Engineer: The target is a HAD-superfamily hydrolase, subfamily IA, variant 3, from Tolumonas.

Target sequence: MNTSAGRKPLKAIFFDFDGTLVNSEPLHFQMWQQVLAAYGVGLTVEQYKEHYAGVPTTLNAEDMVRRFALPVPYNVISDAKKSLTRAVVASAGFPLMPAVRDILAHFSGHDLKLGIVTGAARRNVDVTLRVHALHDYFSVIVSGEDISRNKPAPDCYLLAMAQLGITPAECLTFEDTESGVRAAASAGVACLAVPTPMSAHHDFSTAEGVFASLQEASAWVDTTFLTGTK

Starting minibinder: MRRRKRRNMSDEEFEELVEALLEKYFSDEEDREIITNLLEVLMELDDLEEAKSVIVIVFKMHGFPEEAMDDLLSIVEEDYEEE

Structure prediction before any mutation:
Amino acid sequence: MNTSAGRKPLKAIFFDFDGTLVNSEPLHFQMWQQVLAAYGVGLTVEQYKEHYAGVPTTLNAEDMVRRFALPVPYNVISDAKKSLTRAVVASAGFPLMPAVRDILAHFSGHDLKLGIVTGAARRNVDVTLRVHALHDYFSVIVSGEDISRNKPAPDCYLLAMAQLGITPAECLTFEDTESGVRAAASAGVACLAVPTPMSAHHDFSTAEGVFASLQEASAWVDTTFLTGTK
Amino acid sequence: MRRRKRRNMSDEEFEELVEALLEKYFSDEEDREIITNLLEVLMELDDLEEAKSVIVIVFKMHGFPEEAMDDLLSIVEEDYEEE
């Protein structure tokens, strides 16, 4: 018999997209490599990690023109990157983070509603889910077009909860960045941080916990909320 | 000199060549879905070098066979003309 003093039953799990469900940085690195190869520049993974990972396309283009002495204005570089990104993502979506299929299947076996809460463009989310046959796992998708204020504002989480008719105590989320953790905290949603190499230095102090992997965070959910596992 | 797409093939001819490529190299449904999406994207692109870059990135991202990549690159090059 459950007591009223315990945790509320978990009804939903939310996932961030970039850096949590999908590993977009290796793809962006390959796209920058192709763009720069046209100018005889061999972009190394070390240069990418040091200067360009997680940085907006236009700022990267400005730095690349200057650093590599490219013979074109930065907008030529940024436009080429954007065009290439659109074409590649439309073809193949983004690659999944490790273990994502297993984790989604695991939680869906527990009669939980799953959702995506992201600032990413809906088109990119939809193509990625289609390519990987993951559409049916998700009861709600909140994307960048649905909100006026991006993370760290709580708007995306508030909208996701409203669409499912649930309270913050009935859900949790996975995030990989400080801004995502702060968005969840502002919405009152327990957040499990799973940093990437690109976000390892972020401040996760408002997270419920910080984990080395989705697998470790998922195991914690099992022991904390899903007694008697699937 | 720039290479811009003027279709040397009809859409049907292009699709038939890519379907033959699918039959030859790809049995996995996710892989075939990716190549089908790629086909649709390639039919909309009008710059040969961009089309080649898309093919290279998609094939490297999924570890697809180099032989299949070379065959697809050849099909795409035949469909384009120089301005």

All structures and binding effects here are computed and would need experiments to confirm them.

What does E33P+L38V+E50D do?

Analyst: Predicted binding is reduced. On binder helix 2, Pro33 loses glutamate's salt bridge to target Arg130, and Val38 only grazes target Ser91. On helix 3, the shorter Asp50 loses the hydrogen bond to target Ser83. Any of these could contribute.

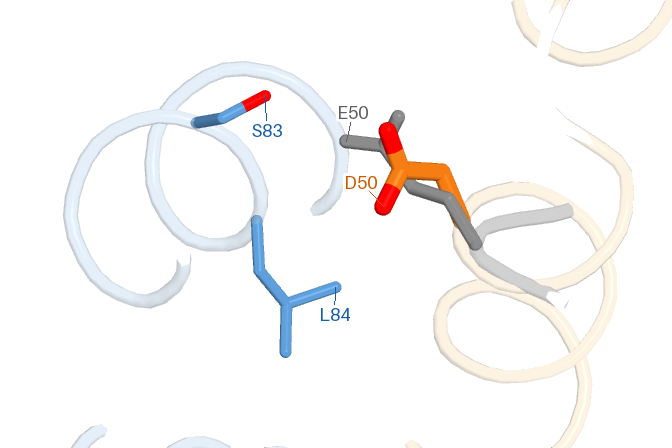
E50D beside target Ser83 and Leu84, with the old side chain gray, the new one orange and target residues blue. Dashes in these pictures mark polar contacts in a single prediction; the text counts only contacts that most of the models share.

Engineer: And E30S+I57P?

Analyst: A large predicted loss, with no reliable bound arrangement. In the parent sequence, Glu30 pairs with target Arg101, and Ile57 nestles among target Gln30, Met31, Gln34, Leu84 and Val88. Proline may disrupt helix 3, though the two effects are not separated.

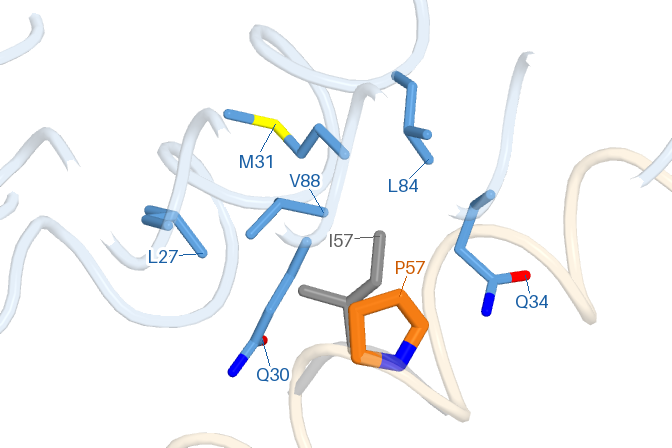
I57P overlaid on the earlier pose, near target Met31, Leu84 and Val88.

Engineer: What about I57T alone?

Analyst: Predicted affinity decreases. Threonine keeps target Met31 and Val88 but loses Gln30, Gln34 and Leu84. This patch seems to prefer a larger, nonpolar side chain.

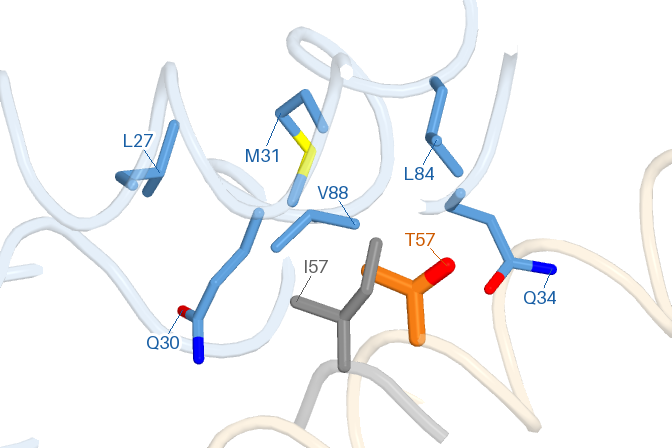
I57T among target Gln30, Met31, Gln34, Leu84 and Val88.

Engineer: How does I34V+L38I+E50Y fare?

Analyst: It is computed to be strongly unfavorable. The original residues meet target Ala92 and Val131, Ser91, and Ser83, respectively. The variant cannot be placed with confidence, so its contacts cannot show which mutation matters.

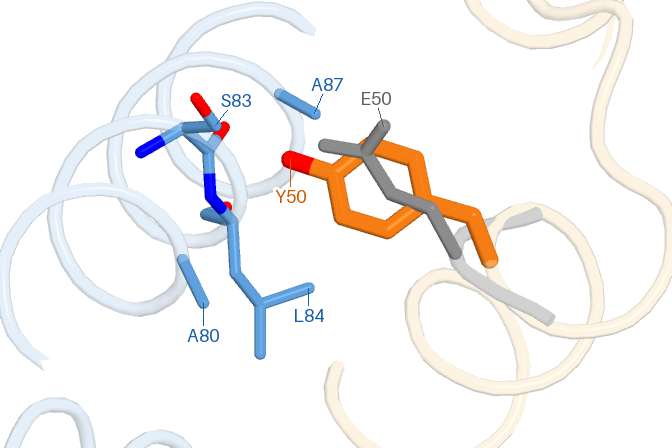
E50Y near target Ala80, Ser83, Leu84 and Ala87.

Engineer: What happens with V41R?

Analyst: Predicted binding is sharply reduced, and no dependable complex emerges. Val41 on binder helix 2 rests against target Ala87, Ala90 and Ser91. A long, charged arginine probably fits poorly against these small residues.

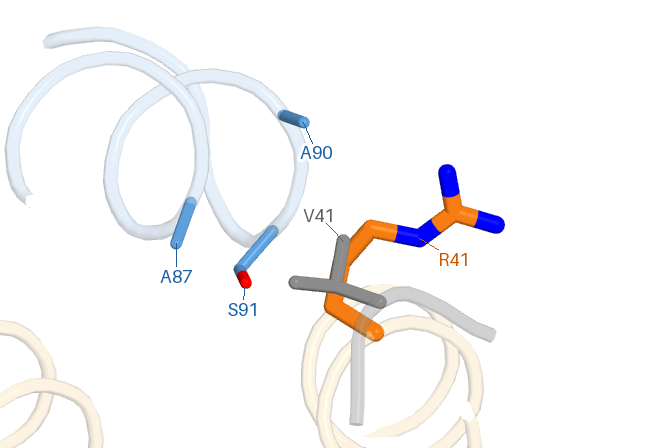
V41R facing target Ala87, Ala90 and Ser91.

Engineer: And E30Q?

Analyst: Predicted affinity increases, and this becomes the parent sequence. Binder position 30, on helix 2, trades its salt bridge with target Arg101 and contact with His132 for packing against Ala133. Binder Asn37 also loses a hydrogen bond to target Arg130. A neutral amide may suit this spot, but the contacts do not readily explain the gain.

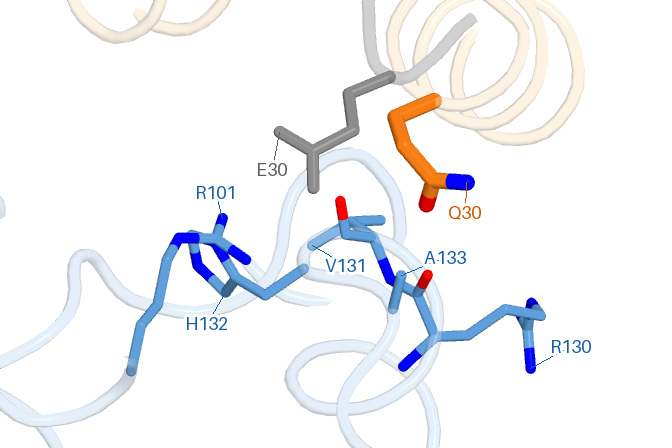
E30Q near target Arg101, His132 and Ala133.

Engineer: What does Q30W do there?

Analyst: The variant is expected to be a much weaker binder. Tryptophan keeps target Ala133 and adds Arg101 and His132, while binder Val54 loses target Ala87. The bulky ring may disturb how the binder sits, despite touching more of the target.

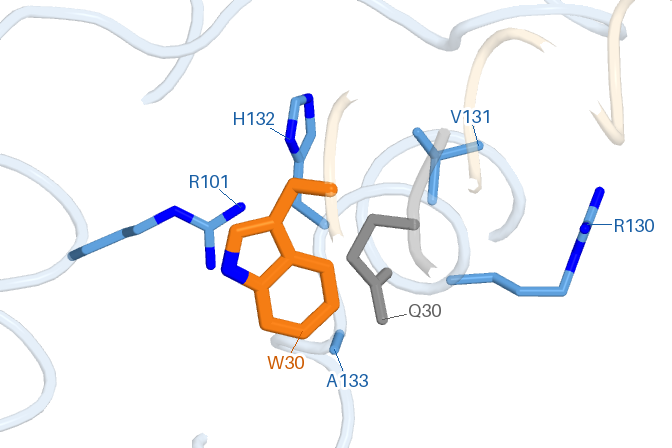
Q30W beside target Arg101, His132 and Ala133.

Engineer: How about I34V+S53A?

Analyst: Predicted binding is improved, and both mutations carry forward. Binder Val34 retains isoleucine's contacts with target Ala92 and Val131. Ala53, on binder helix 3, gives up a hydrogen bond to target Gln34 but still lies against it and Leu84. Smaller side chains apparently suffice, though neither mutation can take the credit alone.

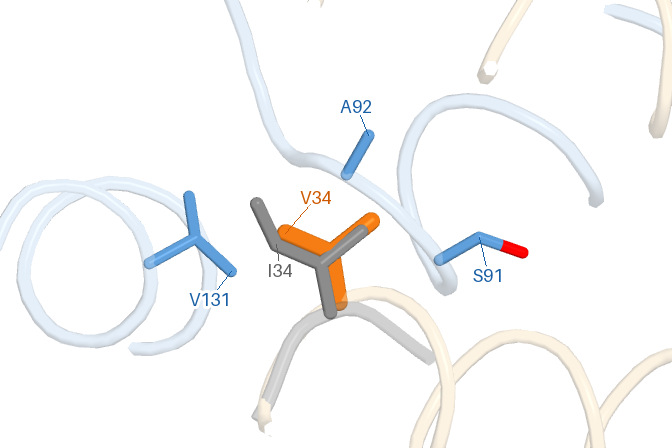
I34V next to target Ser91, Ala92 and Val131.

Engineer: What comes of V56S+I57S?

Analyst: A predicted loss. On binder helix 3, Ser56 hardly reaches target Gln34, which valine leaned against. Ser57 replaces isoleucine's broad packing with a backbone hydrogen bond to target Gln30. As with I57T, lost nonpolar contact is a plausible cause, though both mutations may contribute.

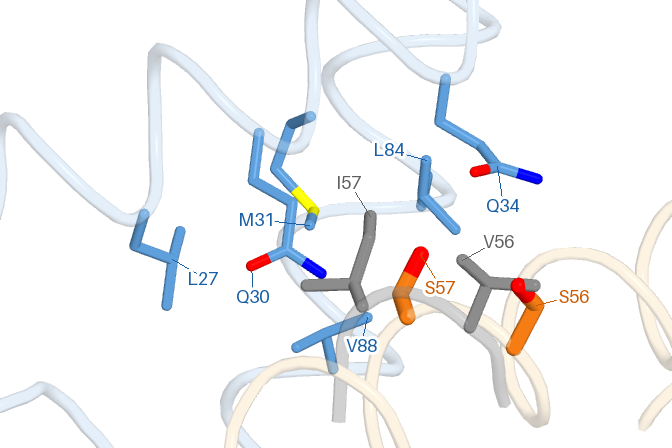
V56S+I57S near target Gln30, Met31, Gln34, Leu84 and Val88.

Engineer: And V41A?

Analyst: It is computed to be unfavorable. Alanine reaches target Ala87 but no longer Ala90 or Ser91. Together with V41R, this suggests that the position needs a medium-sized nonpolar residue.

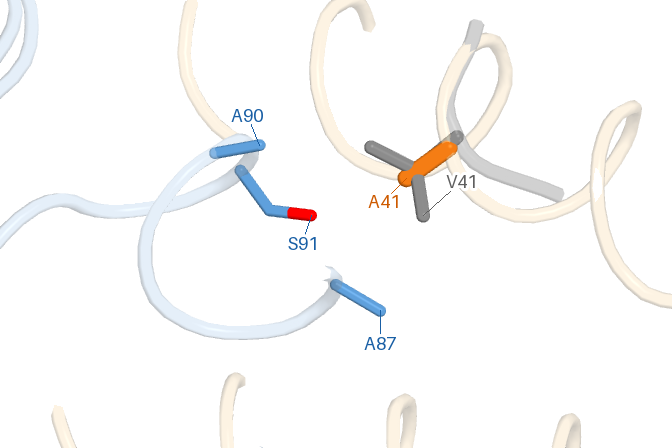
V41A opposite target Ala87, Ala90 and Ser91.

Engineer: What about V34K+E50I+A53Y?

Analyst: Predicted affinity decreases greatly. Binder Lys34 loses target Ala92 and Val131, and neighboring Glu33 loses its salt bridge to target Arg130. Ile50 swaps a hydrogen bond for packing against target Ser83 and Leu84, while Tyr53 keeps alanine's partners. A charge at a nonpolar site is one suspect, but it is not isolated.

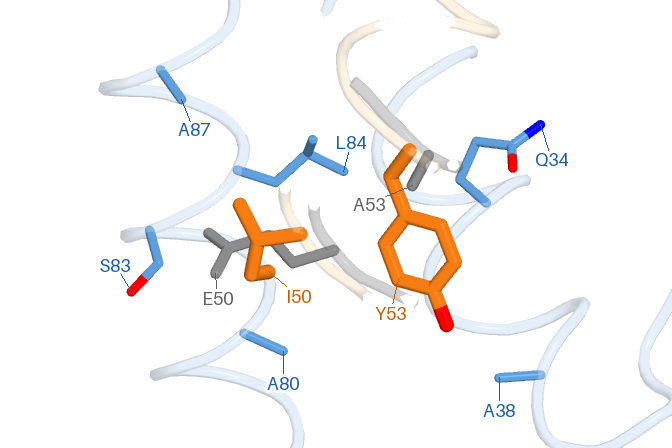
E50I+A53Y near target Gln34, Ser83 and Leu84.

Engineer: How does V34F fare?

Analyst: A large predicted loss, without a trustworthy binding pose. The ring is probably too big for the space that valine occupies against target Ala92 and Val131.

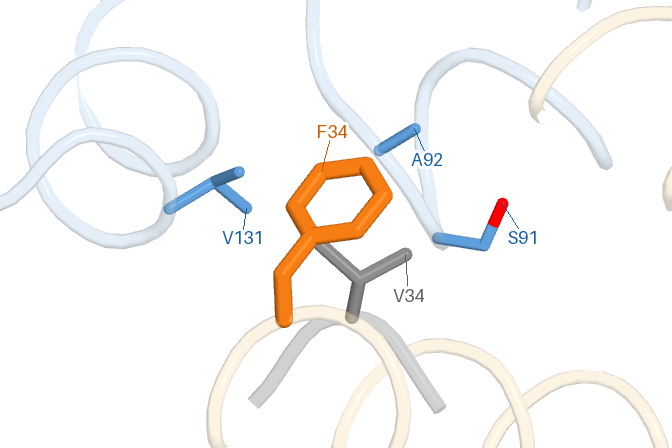
V34F beside target Ser91, Ala92 and Val131.

Engineer: What does Y25H+K60Q+F64L do?

Analyst: It is computed to be favorable and becomes the parent sequence. On binder helix 3, Gln60 hydrogen-bonds to target Gln30, which lysine only brushed. Binder His62 gains a hydrogen bond to the backbone of target Ala92, and binder Val58 and Met61 now meet target Val88, although some packing against target Ser91 and Leu84 is lost. Binder positions 25, in helix 1, and 64, in a loop, make no lasting target contact before or after. They could act indirectly, so the gain belongs to the set.

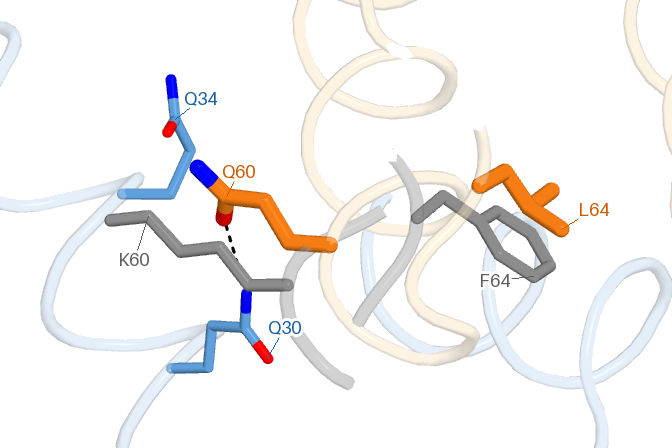
K60Q+F64L with target Gln30 and Gln34.

Engineer: And S27E+E50I?

Analyst: Predicted binding is reduced. Binder loop position 27 has no stable target partner either way. Ile50 exchanges the hydrogen bond to target Ser83 for contact with Ala80, making it the likelier cause.

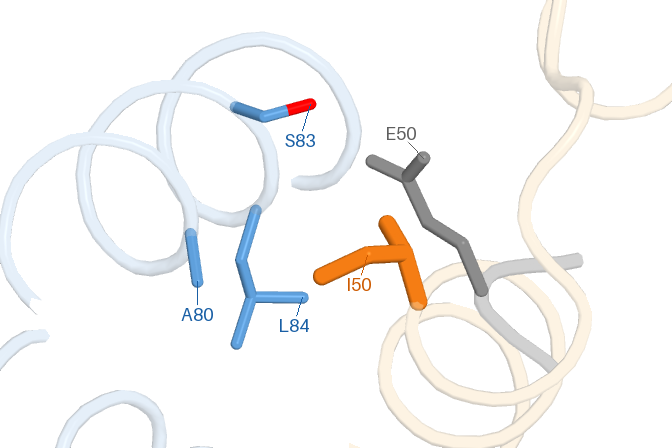
E50I near target Ala80, Ser83 and Leu84.

Engineer: What about Q30E+E50I?

Analyst: This is expected to be a far weaker binder. Binder Glu30 restores the salt bridge to target Arg101 and keeps Ala133, while Ile50 loses its hold on target Ser83 and merely skims Ala80 and Leu84. An added salt bridge evidently does not guarantee a predicted gain.

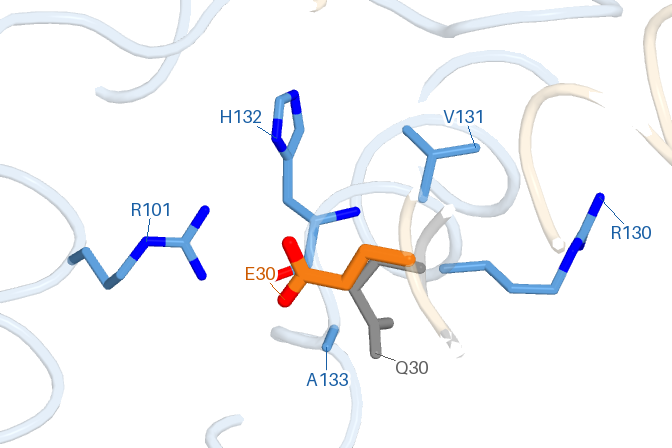
Q30E next to target Arg101, His132 and Ala133.

Engineer: And E50I by itself?

Analyst: Predicted affinity decreases, so the parent sequence stays. Isoleucine touches target Ala80 but cannot form glutamate's hydrogen bond to Ser83, and binder Met61 shifts from target Val88 toward Phe94 and Pro95. The loss is smaller than with Q30E+E50I, suggesting that Q30E carries its own cost.

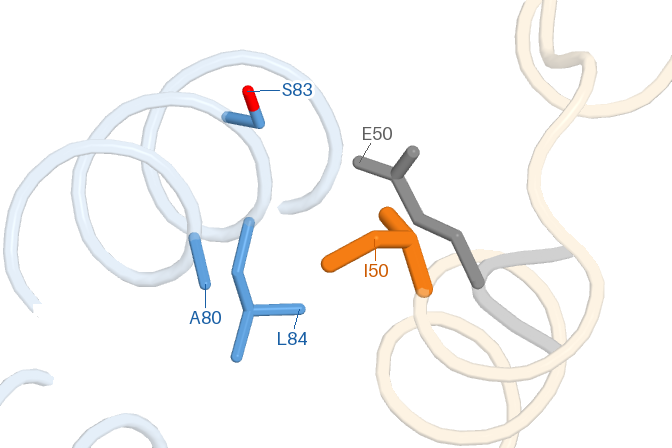
E50I alongside target Ala80, Ser83 and Leu84.

Engineer: Which design is best overall?

Analyst: The one carrying Y25H+E30Q+I34V+S53A+K60Q+F64L. It is expected to be a much stronger binder than the starting design, and its interface is modelled with confidence.

Its sequence: MRRRKRRNMSDEEFEELVEALLEKHFSDEQDREVITNLLEVLMELDDLEEAKAVIVIVFQMHGLPEEAMDDLLSIVEEDYEEE

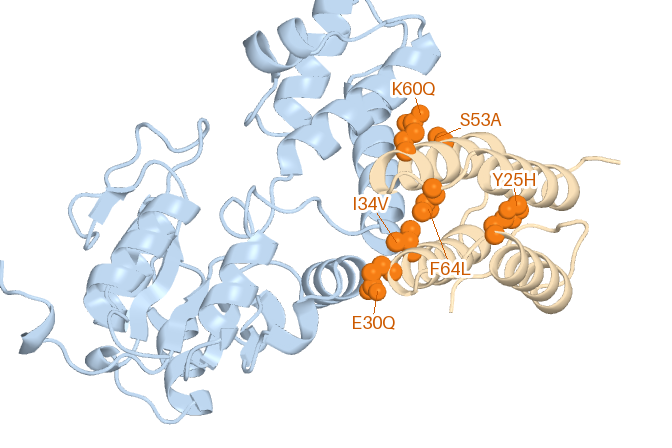
The final complex, with the target pale blue, the binder pale orange and side chains that differ from the start as orange spheres.

Engineer: What does this target want from a binder?

Analyst: The predictions favor two helices presenting closely fitted nonpolar side chains. Binder Ile57 covers target Met31, Leu84 and Val88, supported by binder Val54, Val58 and Met61. Valine suits binder position 41, against target Ala87 and Ala90, and a compact aliphatic residue suits position 34, against target Ala92 and Val131.

Around that core, they favor neutral glutamine at binder position 30 and glutamate at 50, reaching target Ser83. The best design also links binder Glu33 to target Arg130, binder Gln60 to target Gln30, and binder Asn37 and His62 to the target backbone, though none of these is tested alone.

They disfavor small polar residues at binder position 57, arginine or alanine at 41, phenylalanine at 34, tryptophan or glutamate at 30, and isoleucine at 50. Lysine at 34 and proline in the interface helices also look risky, although that evidence comes only from combined mutations.